# Editing an antibody Fv against the sulfur carrier protein ThiS

This site on ThiS poses an awkward chemical problem. It includes a C-terminal tail ending in alanine and glycines, which offers backbone but little side chain to grip, beside a patch that mixes hydrophobic and charged residues. The target comes from a candidate-phylum bacterium. All structures and outcomes here are computed, and none comes from an assay.

Target sequence: MEIRLNGKVREVADGTTVRRLLDELGLHPLRVAVQRNLDIIKRDRYEAVVLQPGDTIEILTFMAGG

Starting Fv: VH: QVQLVESGGGVVQPGRSLRLSCASSGFTGDSYVMHWVRQPPGKGLEWVAFIWFIGDEKYYSDSVKGRFTISRDNSKNTVYLQMNSLRAEDTALYYCARNDLTKDPDLDGVYWGQGTLVTVSS VL: EIVLTQSPSSLSASVQDRVTITCRASQVIKNWLAWFQQKPGKAPKLLIYAANKLQSGVPSRFRGSGSGTDFTLTISSLQPEDFATYYCQQHYSEPFTFGGGTKVDIK

Co-folded model of the target and the binder:
């Protein structure tokens, strides 16, 4: 199925969760903010939220130390 | 450009409290995380605490857990460290450090303050 | 908590030497490892993030490598301004621990 991730089309498997998407992207789930269709997804919901065809996903992250 | 200024350090007796502040200046959004990192005189860096950009998640090192509380006021672009039950081993220069969240981590903003000195002695 | 063990704790080297500093994590941290430089009286300065990515404004003689548990900071040609203490820090899991530091002295 297709989603729009940070403004670009991406193919993901049917049934992909937000958590699985983060793992596929190599992103740390505790180092991101995820917005799905303009709603912030809380981190405790990453494994529960299943992506749908046509979802718009925005992911912000930090990787620098501090 | 973002600048960080720590304040609130001083000399206190063991068992007393201090509150440190870290104020961000320059044009700043809300999408940043903040750390407190300390360095005892002549020693290495020790991470102390972290607060997420909406303030809903806070984490502490084991050495300060239960005694220190991190908080933020986004309307003032300020993060605080409430330090209770201070001990001699809490003596250090306390830095705040900021990470901005971005869609491209190669564009991350990383900022450190100059530090504020906390001395705990009897 | 994840322990980072840096080696060596100190070293002396000549200008233009190749310097290698290691950081070993007590468990897998993938690429969530940063390197900092600190000069006396100054705040730490980020050199490398995500194990091998050079921070903007940092000279290309600095290189980070490794993943998992074993990480290396290399200075390919040591300069007089590289006299400092170097720290690794993991950003994988709270607490975000630092290594013990490596002091680099110029001979």
């Amino acid at each position: 199925m297709e989603i729009r991730l940070n403004g670009k089309v991406r193919e993901v498997a049917d049934g992909t969760t937000v958590r699985r998407l983060l793992d596929e992207l190599g992103l740390h789930p505790l180092r991101v903010a995820v917005q799905r269709n303009l709603d912030i997804i809380k981190r405790d919901r990453y494994e529960a939220v299943v992506l749908q065809p046509g979802d718009t996903i925005e992911i912000l992250t930090f990787m620098a130390g501090g | 450009q973002v600048q960080l200024v720590e304040s609130g350090g001083g000399v206190v007796q063991p068992g007393r409290s201090l509150r440190l502040s870290c104020a961000s200046s320059g044009f700043t959004g809300d999408s940043y995380v903040m750390h407190w990192v300390r360095q005892p005189p002549g020693k290495g860096l020790e991470w102390v605490a972290f607060i997420w950009f909406i303030g809903d998640e806070k984490y502490y090192s084991d050495s300060v857990k239960g005694r220190f509380t991190i908080s933020r006021d986004n309307s003032k672009n300020t993060v605080y460290l409430q330090m209770n039950s201070l001990r001699a081993e809490d003596t250090a220069l306390y830095y705040c450090a900021r990470n901005d969240l971005t869609k491209d981590p190669d564009l991350d903003g990383v900022y450190w303050g100059q530090g504020t000195l906390v001395t705990v002695s009897s | 908590e994840i322990v980072l063990t840096q080696s060596p704790s100190s070293l002396s080297a000549s200008v233009q030497d190749r310097v290698t500093i290691t950081c070993r994590a007590s468990q897998v941290i993938k690429n969530w490892l940063a390197w900092f430089q600190q000069k006396p009286g100054k705040a730490p300065k980020l050199l490398i993030y995500a194990a091998n990515k050079l921070q903007s404004g940092v000279p290309s003689r600095f290189r980070g490598s490794g993943s998992g548990t074993d990480f290396t900071l290399t200075i390919s040609s040591l300069q007089p301004e590289d006299f400092a203490t170097y720290y690794c820090q993991q950003h994988y899991s709270e607490p975000f621990t630092f290594g013990g530091g490596t002091k680099v002295d110029i001979k």

HC and LC mark the binder's heavy and light chains, each numbered sequentially; residues without either tag belong to the target. Each design is compared with the baseline, the best design up to that point.

## HC W52R + LC E94N

HC W52, in CDR-H2, lies against target R31, V32, R43 and F62, while LC E94, in CDR-L3, forms a salt bridge with R31. In the prediction, the advantage goes to the baseline. The variant has no reliable pose. Adding positive charge and removing negative charge near target arginines is probably unfavorable.

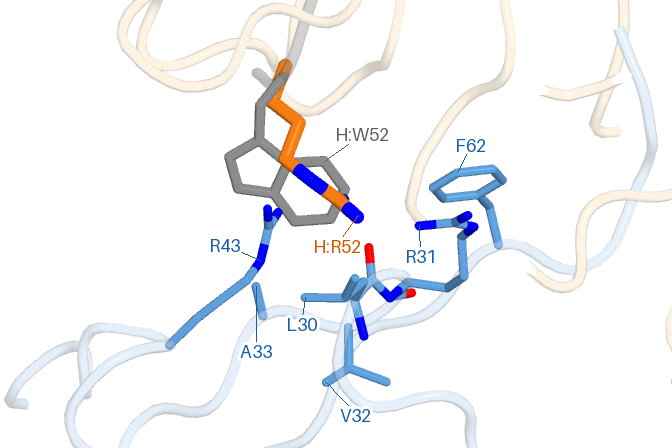
HC W52R overlaid on the baseline pose near target R31, R43 and F62, with the old side chain gray, the new one orange and target residues blue. These views use one predicted model apiece and draw its polar contacts as dashes; only those that persist from model to model count as bonds in the text.

## HC D108E

HC D108, in CDR-H3, hydrogen-bonds to the backbone of target M63 and A64. Once the edit is introduced, the Fv becomes a tighter predicted binder, and this is the new baseline. Glutamate keeps those bonds and adds packing on F62 and A64, though HC P105 loses T61. The extra methylene may improve reach in this version of the loop.

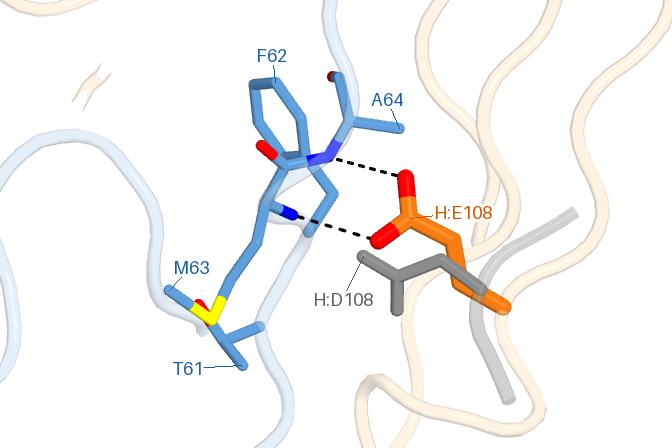
HC D108E with target F62, M63 and A64.

## HC E108D + LC H91T

HC E108 holds the target's tail as just described. LC H91 hydrogen-bonds to R31 and the M63 backbone and rests on M63 through G65. The pair seems to hurt predicted binding. Aspartate keeps only the M63 bond, and threonine bonds to R31 but leaves the tail. New contacts from HC F53 and HC I54 to I40 apparently cannot make up for the looser hold.

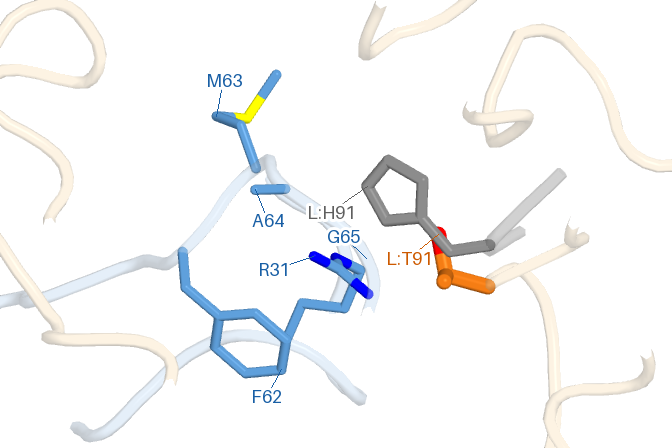
LC H91T with target R31, M63, A64 and G65.

## HC F50V + HC P105L

HC F50 sits against target F62, and HC P105 against M63. Carrying both edits, the Fv is predicted to bind far worse than the baseline, and no dependable pose emerges. Losing an aromatic neighbor of F62 could be responsible, as could freeing the CDR-H3 backbone.

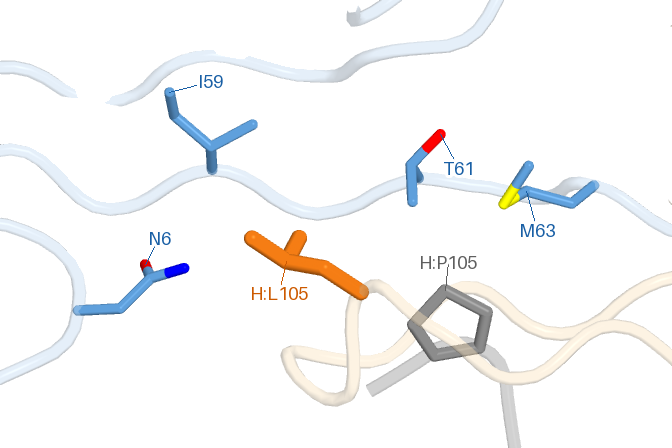
HC P105L overlaid on the baseline pose near target I59, T61 and M63.

## HC W52R + HC V110E

HC W52 covers target R31 through A33, R43 and F62; HC V110 only grazes A64 and G65. These edits severely compromise predicted affinity and leave the pose unresolved. Both put charge in place of a hydrophobic side chain, which may be costly to bury.

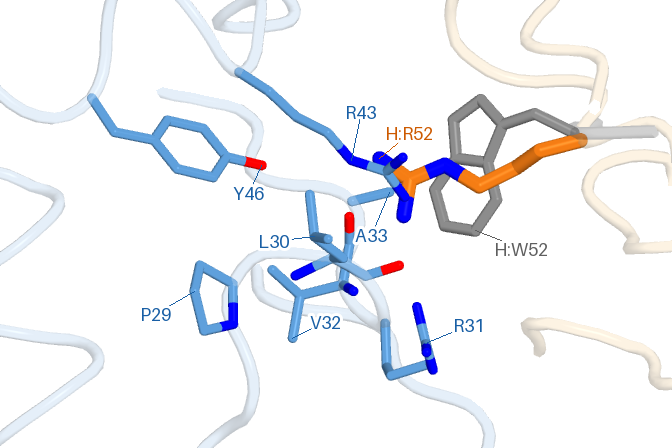
HC W52R overlaid on the baseline pose near target R31, A33 and R43.

## HC F50L + HC W52V

Both of these binder aromatics touch target F62, with HC W52 also spanning R31 to R43's side of the patch. The computed comparison favors the baseline, and the variant cannot be placed with confidence. Both replacements are hydrophobic, suggesting that size or ring shape matters in at least one position.

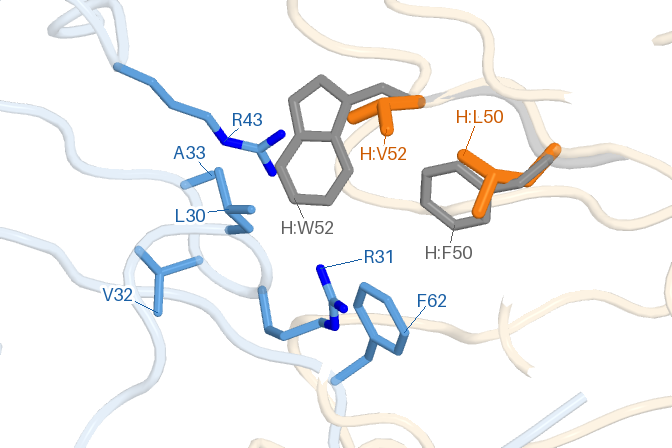
HC W52V + HC F50L overlaid on the baseline pose near target R31, R43 and F62.

## HC L101P + LC E94D

HC L101 lies along target L60, T61 and F62, and LC E94 pairs with R31. With these edits the Fv becomes a much weaker predicted binder, lacking a trustworthy pose. Proline may distort the loop where it meets the target strand, and aspartate may fall short of R31.

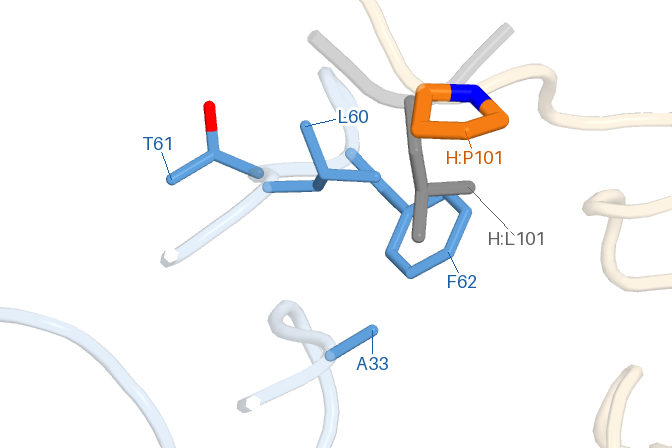
HC L101P with target L60, T61 and F62.

## HC D56G + LC Y92R

HC D56 has no persistent target contact in the baseline. LC Y92 rests on H28 and makes backbone hydrogen bonds with H28 and R31. The pair appears to hurt modelled binding badly, with no settled pose. Another arginine near R31 is a plausible cause, though glycine could also loosen CDR-H2.

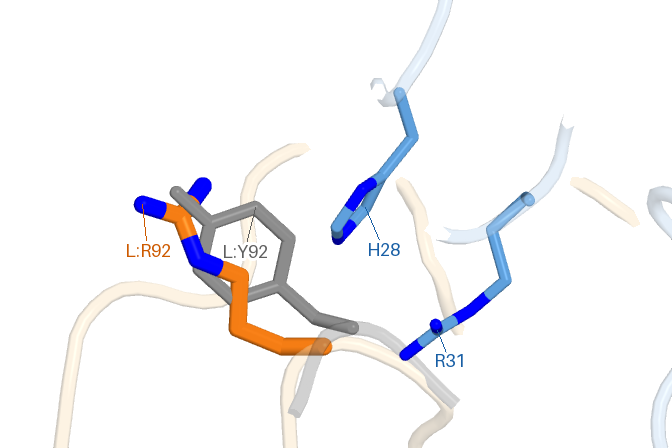
LC Y92R overlaid on the baseline pose near target H28 and R31.

## HC P105F + LC H91M

HC P105 touches target M63, while LC H91 contacts R31 and M63 through G65. Carrying these edits, the Fv is expected to bind better, and both pass into the baseline. Phenylalanine reaches L27, I59 and T61. Methionine gives up the M63 contacts but keeps the backbone bond to R31 and the packing on A64 and G65. Covering more hydrophobic surface is a likely benefit, although neither edit is tested alone.

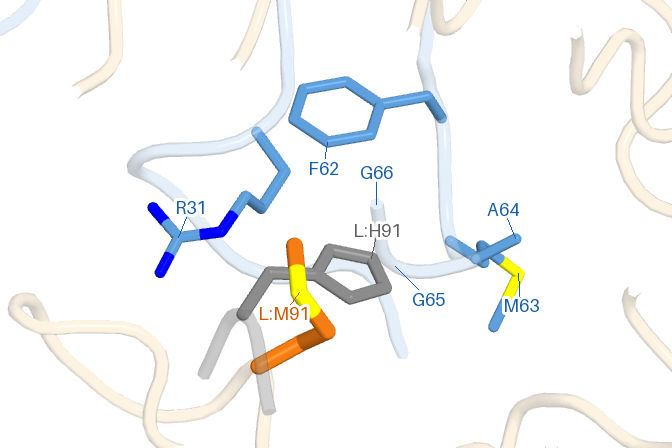
LC H91M with target R31, M63, A64 and G65.

## HC L101S

HC L101 still lines target L60 through F62. The edit sharply reduces predicted affinity, and no credible pose remains. This single change suggests that a small polar side chain cannot replace hydrophobic cover over that stretch.

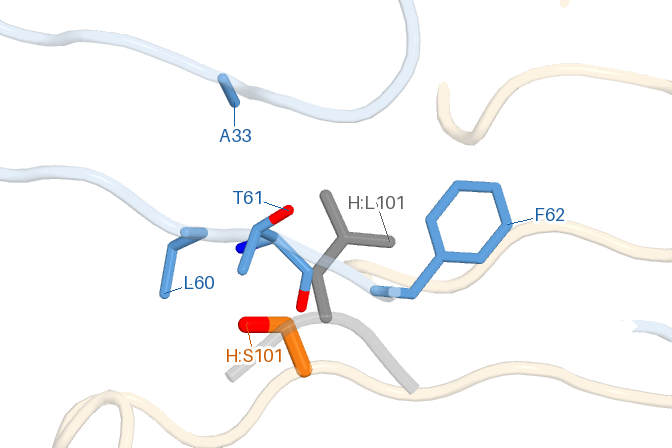
HC L101S overlaid on the baseline pose near target L60, T61 and F62.

## LC W32V

LC W32, in CDR-L1, leans on target L27, H28 and M63. Against this variant, the baseline has the predicted advantage. Valine touches only R31, and both the LC E94 salt bridge and the LC Y92 backbone bond to R31 disappear. The indole probably covers the target while also bracing CDR-L3.

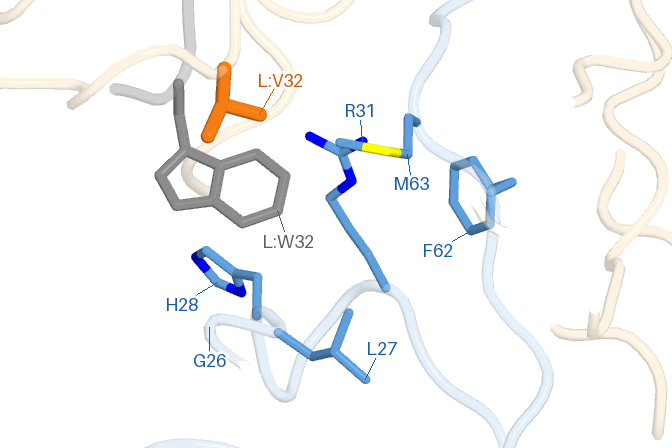
LC W32V with target L27, H28, R31 and M63.

## HC T102L

HC T102 forms a backbone-to-backbone hydrogen bond with target T61. With leucine there, the Fv becomes a tighter binder in the model, so the edit is kept. The same bond persists and nothing new forms, leaving the gain unexplained by contacts.

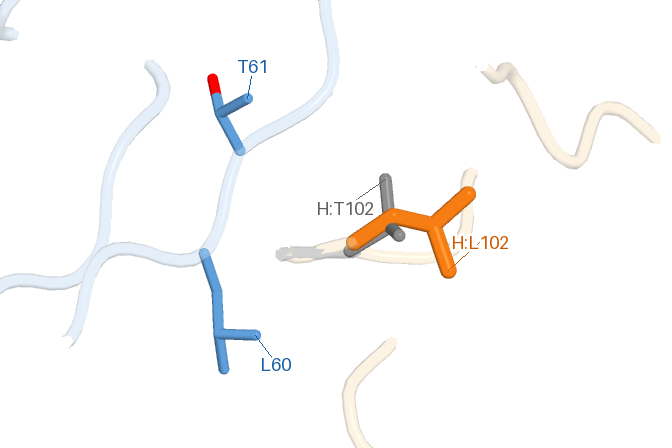
HC T102L with target L60 and T61.

## HC E108D + LC P95S

HC E108 packs along target F62 through A64 and bonds to the tail backbone; LC P95 has no lasting contact. The pair seems to help predicted binding and joins the baseline. Aspartate retains only A64, and serine just brushes R31. LC M91 gains R31 and M63 but loses G65, and the LC E94 salt bridge goes. Removing proline may let CDR-L3 resettle, but neither edit is isolated here. The preferred acid at HC 108 may depend on its surroundings.

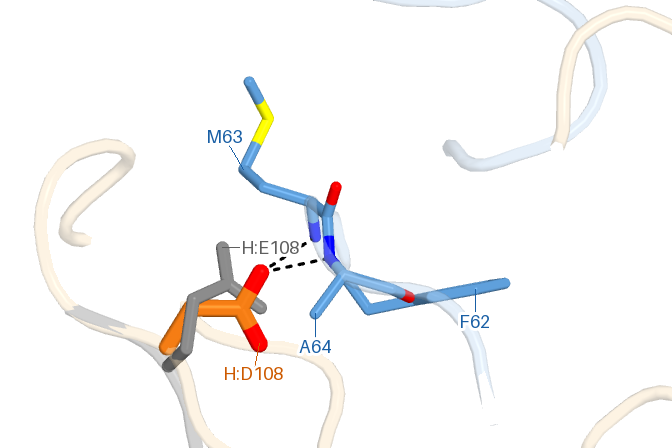
HC E108D with target F62, M63 and A64.

## HC L102F

HC L102 meets target T61 through its backbone alone. Carrying phenylalanine, the Fv is predicted to bind about like the baseline, which stands. The bond is unchanged, and the ring finds no partner on the target.

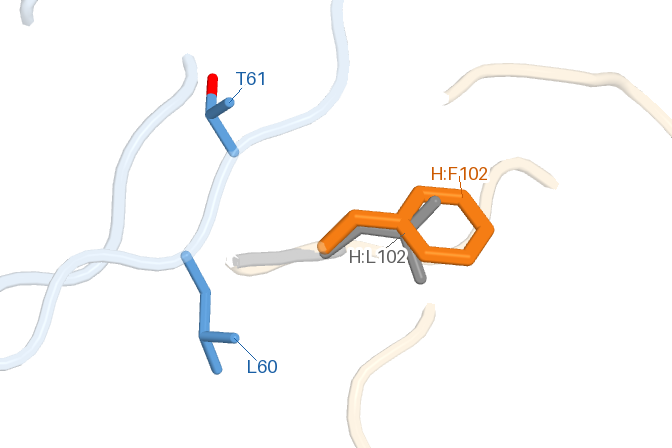
HC L102F with target L60 and T61.

## HC D100E + HC V110P

HC D100 lightly touches target T61 and F62, as HC V110 does A64 and G65. The edits spare predicted affinity without improving it, so neither is kept. Both new residues remain peripheral, and small gains and losses elsewhere along the tail may cancel.

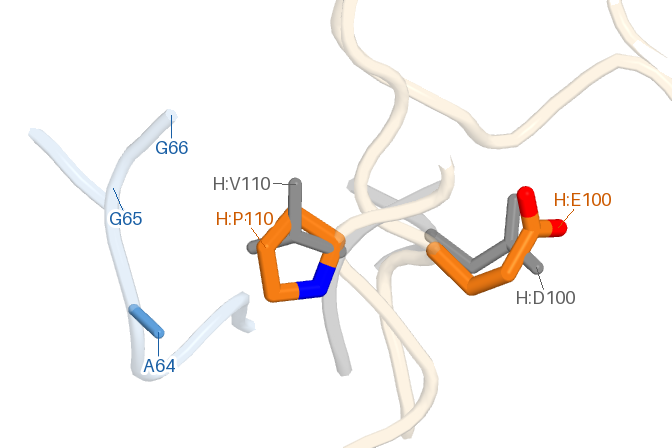
HC D100E + HC V110P with target A64, G65 and G66.

## HC F53T + HC L101V

HC F53 touches target A33, and HC L101 covers L60 through F62. The predicted result is roughly a tie, leaving the baseline in place. Valine preserves the leucine's contacts, consistent with a need for hydrophobic cover. Threonine loses A33 and HC W52 loses A33 and R43, so those contacts look dispensable in this combination.

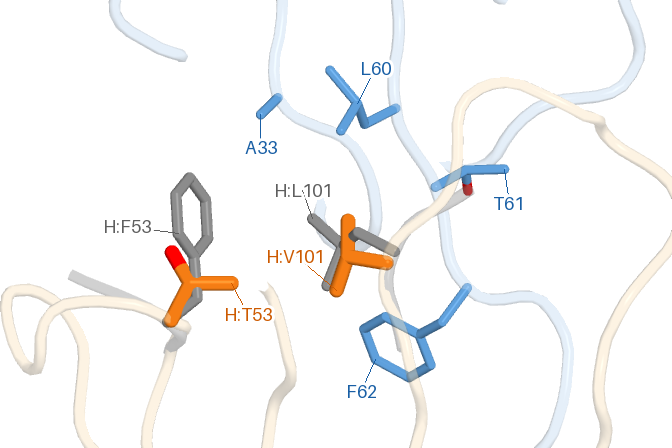
HC L101V + HC F53T with target A33, L60, T61 and F62.

## HC W52R + HC N99H

HC W52 spans target R31 through A33 and R43. HC N99 rests on F62 and hydrogen-bonds to the G65 backbone. Once both are changed, the Fv becomes a far weaker predicted binder with no convincing pose. Arginine again faces like charges, and histidine may crowd the tail.

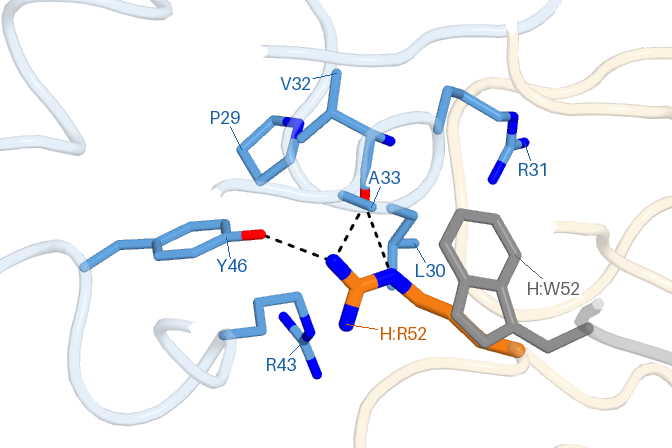
HC W52R overlaid on the baseline pose near target R31, A33 and R43.

## The resulting Fv and what ThiS asks of a binder

The best design carries HC T102L + HC P105F + LC H91M + LC P95S, with HC 108 back at aspartate. It is predicted to bind far better than the start, and its modelled interface is moderately confident.

Final sequence: VH: QVQLVESGGGVVQPGRSLRLSCASSGFTGDSYVMHWVRQPPGKGLEWVAFIWFIGDEKYYSDSVKGRFTISRDNSKNTVYLQMNSLRAEDTALYYCARNDLLKDFDLDGVYWGQGTLVTVSS VL: EIVLTQSPSSLSASVQDRVTITCRASQVIKNWLAWFQQKPGKAPKLLIYAANKLQSGVPSRFRGSGSGTDFTLTISSLQPEDFATYYCQQMYSESFTFGGGTKVDIK

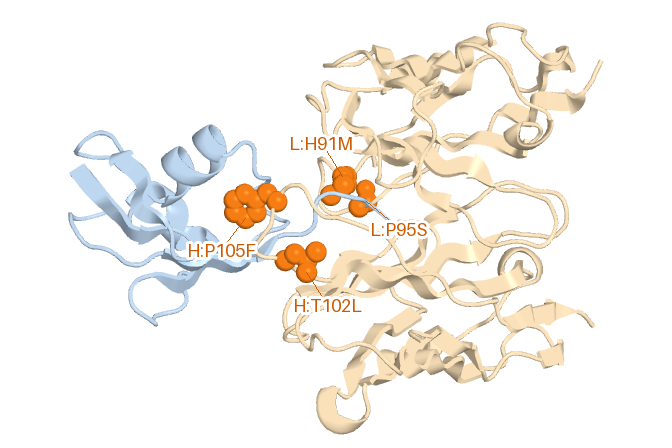
The whole final complex, with the target pale blue, the binder pale orange and side chains that differ from the start as orange spheres.

The predictions favor polar partners for the tail backbone and hydrophobic cover beside it. HC H35, HC N99, HC D108 and LC Q89 hydrogen-bond to target A64 through G66, and either acid can serve at HC 108. HC E57 and HC K103 pair with R43 and E58, though neither is varied.

The clearest side-chain preferences are leucine or valine at HC 101, over L60 through F62, and tryptophan at LC 32, over L27, H28 and M63. HC 102 bonds to T61 through its backbone, with leucine and phenylalanine performing alike and leucine ahead of threonine. HC F105 and LC M91 are favored as a pair.

The predictions also favor keeping aromatics at HC 50 and HC 52, though that evidence comes only from combined edits. On the same footing, they argue against placing arginine near target R31 and R43. Single edits argue more directly against serine at HC 101 and against shrinking LC W32 to valine.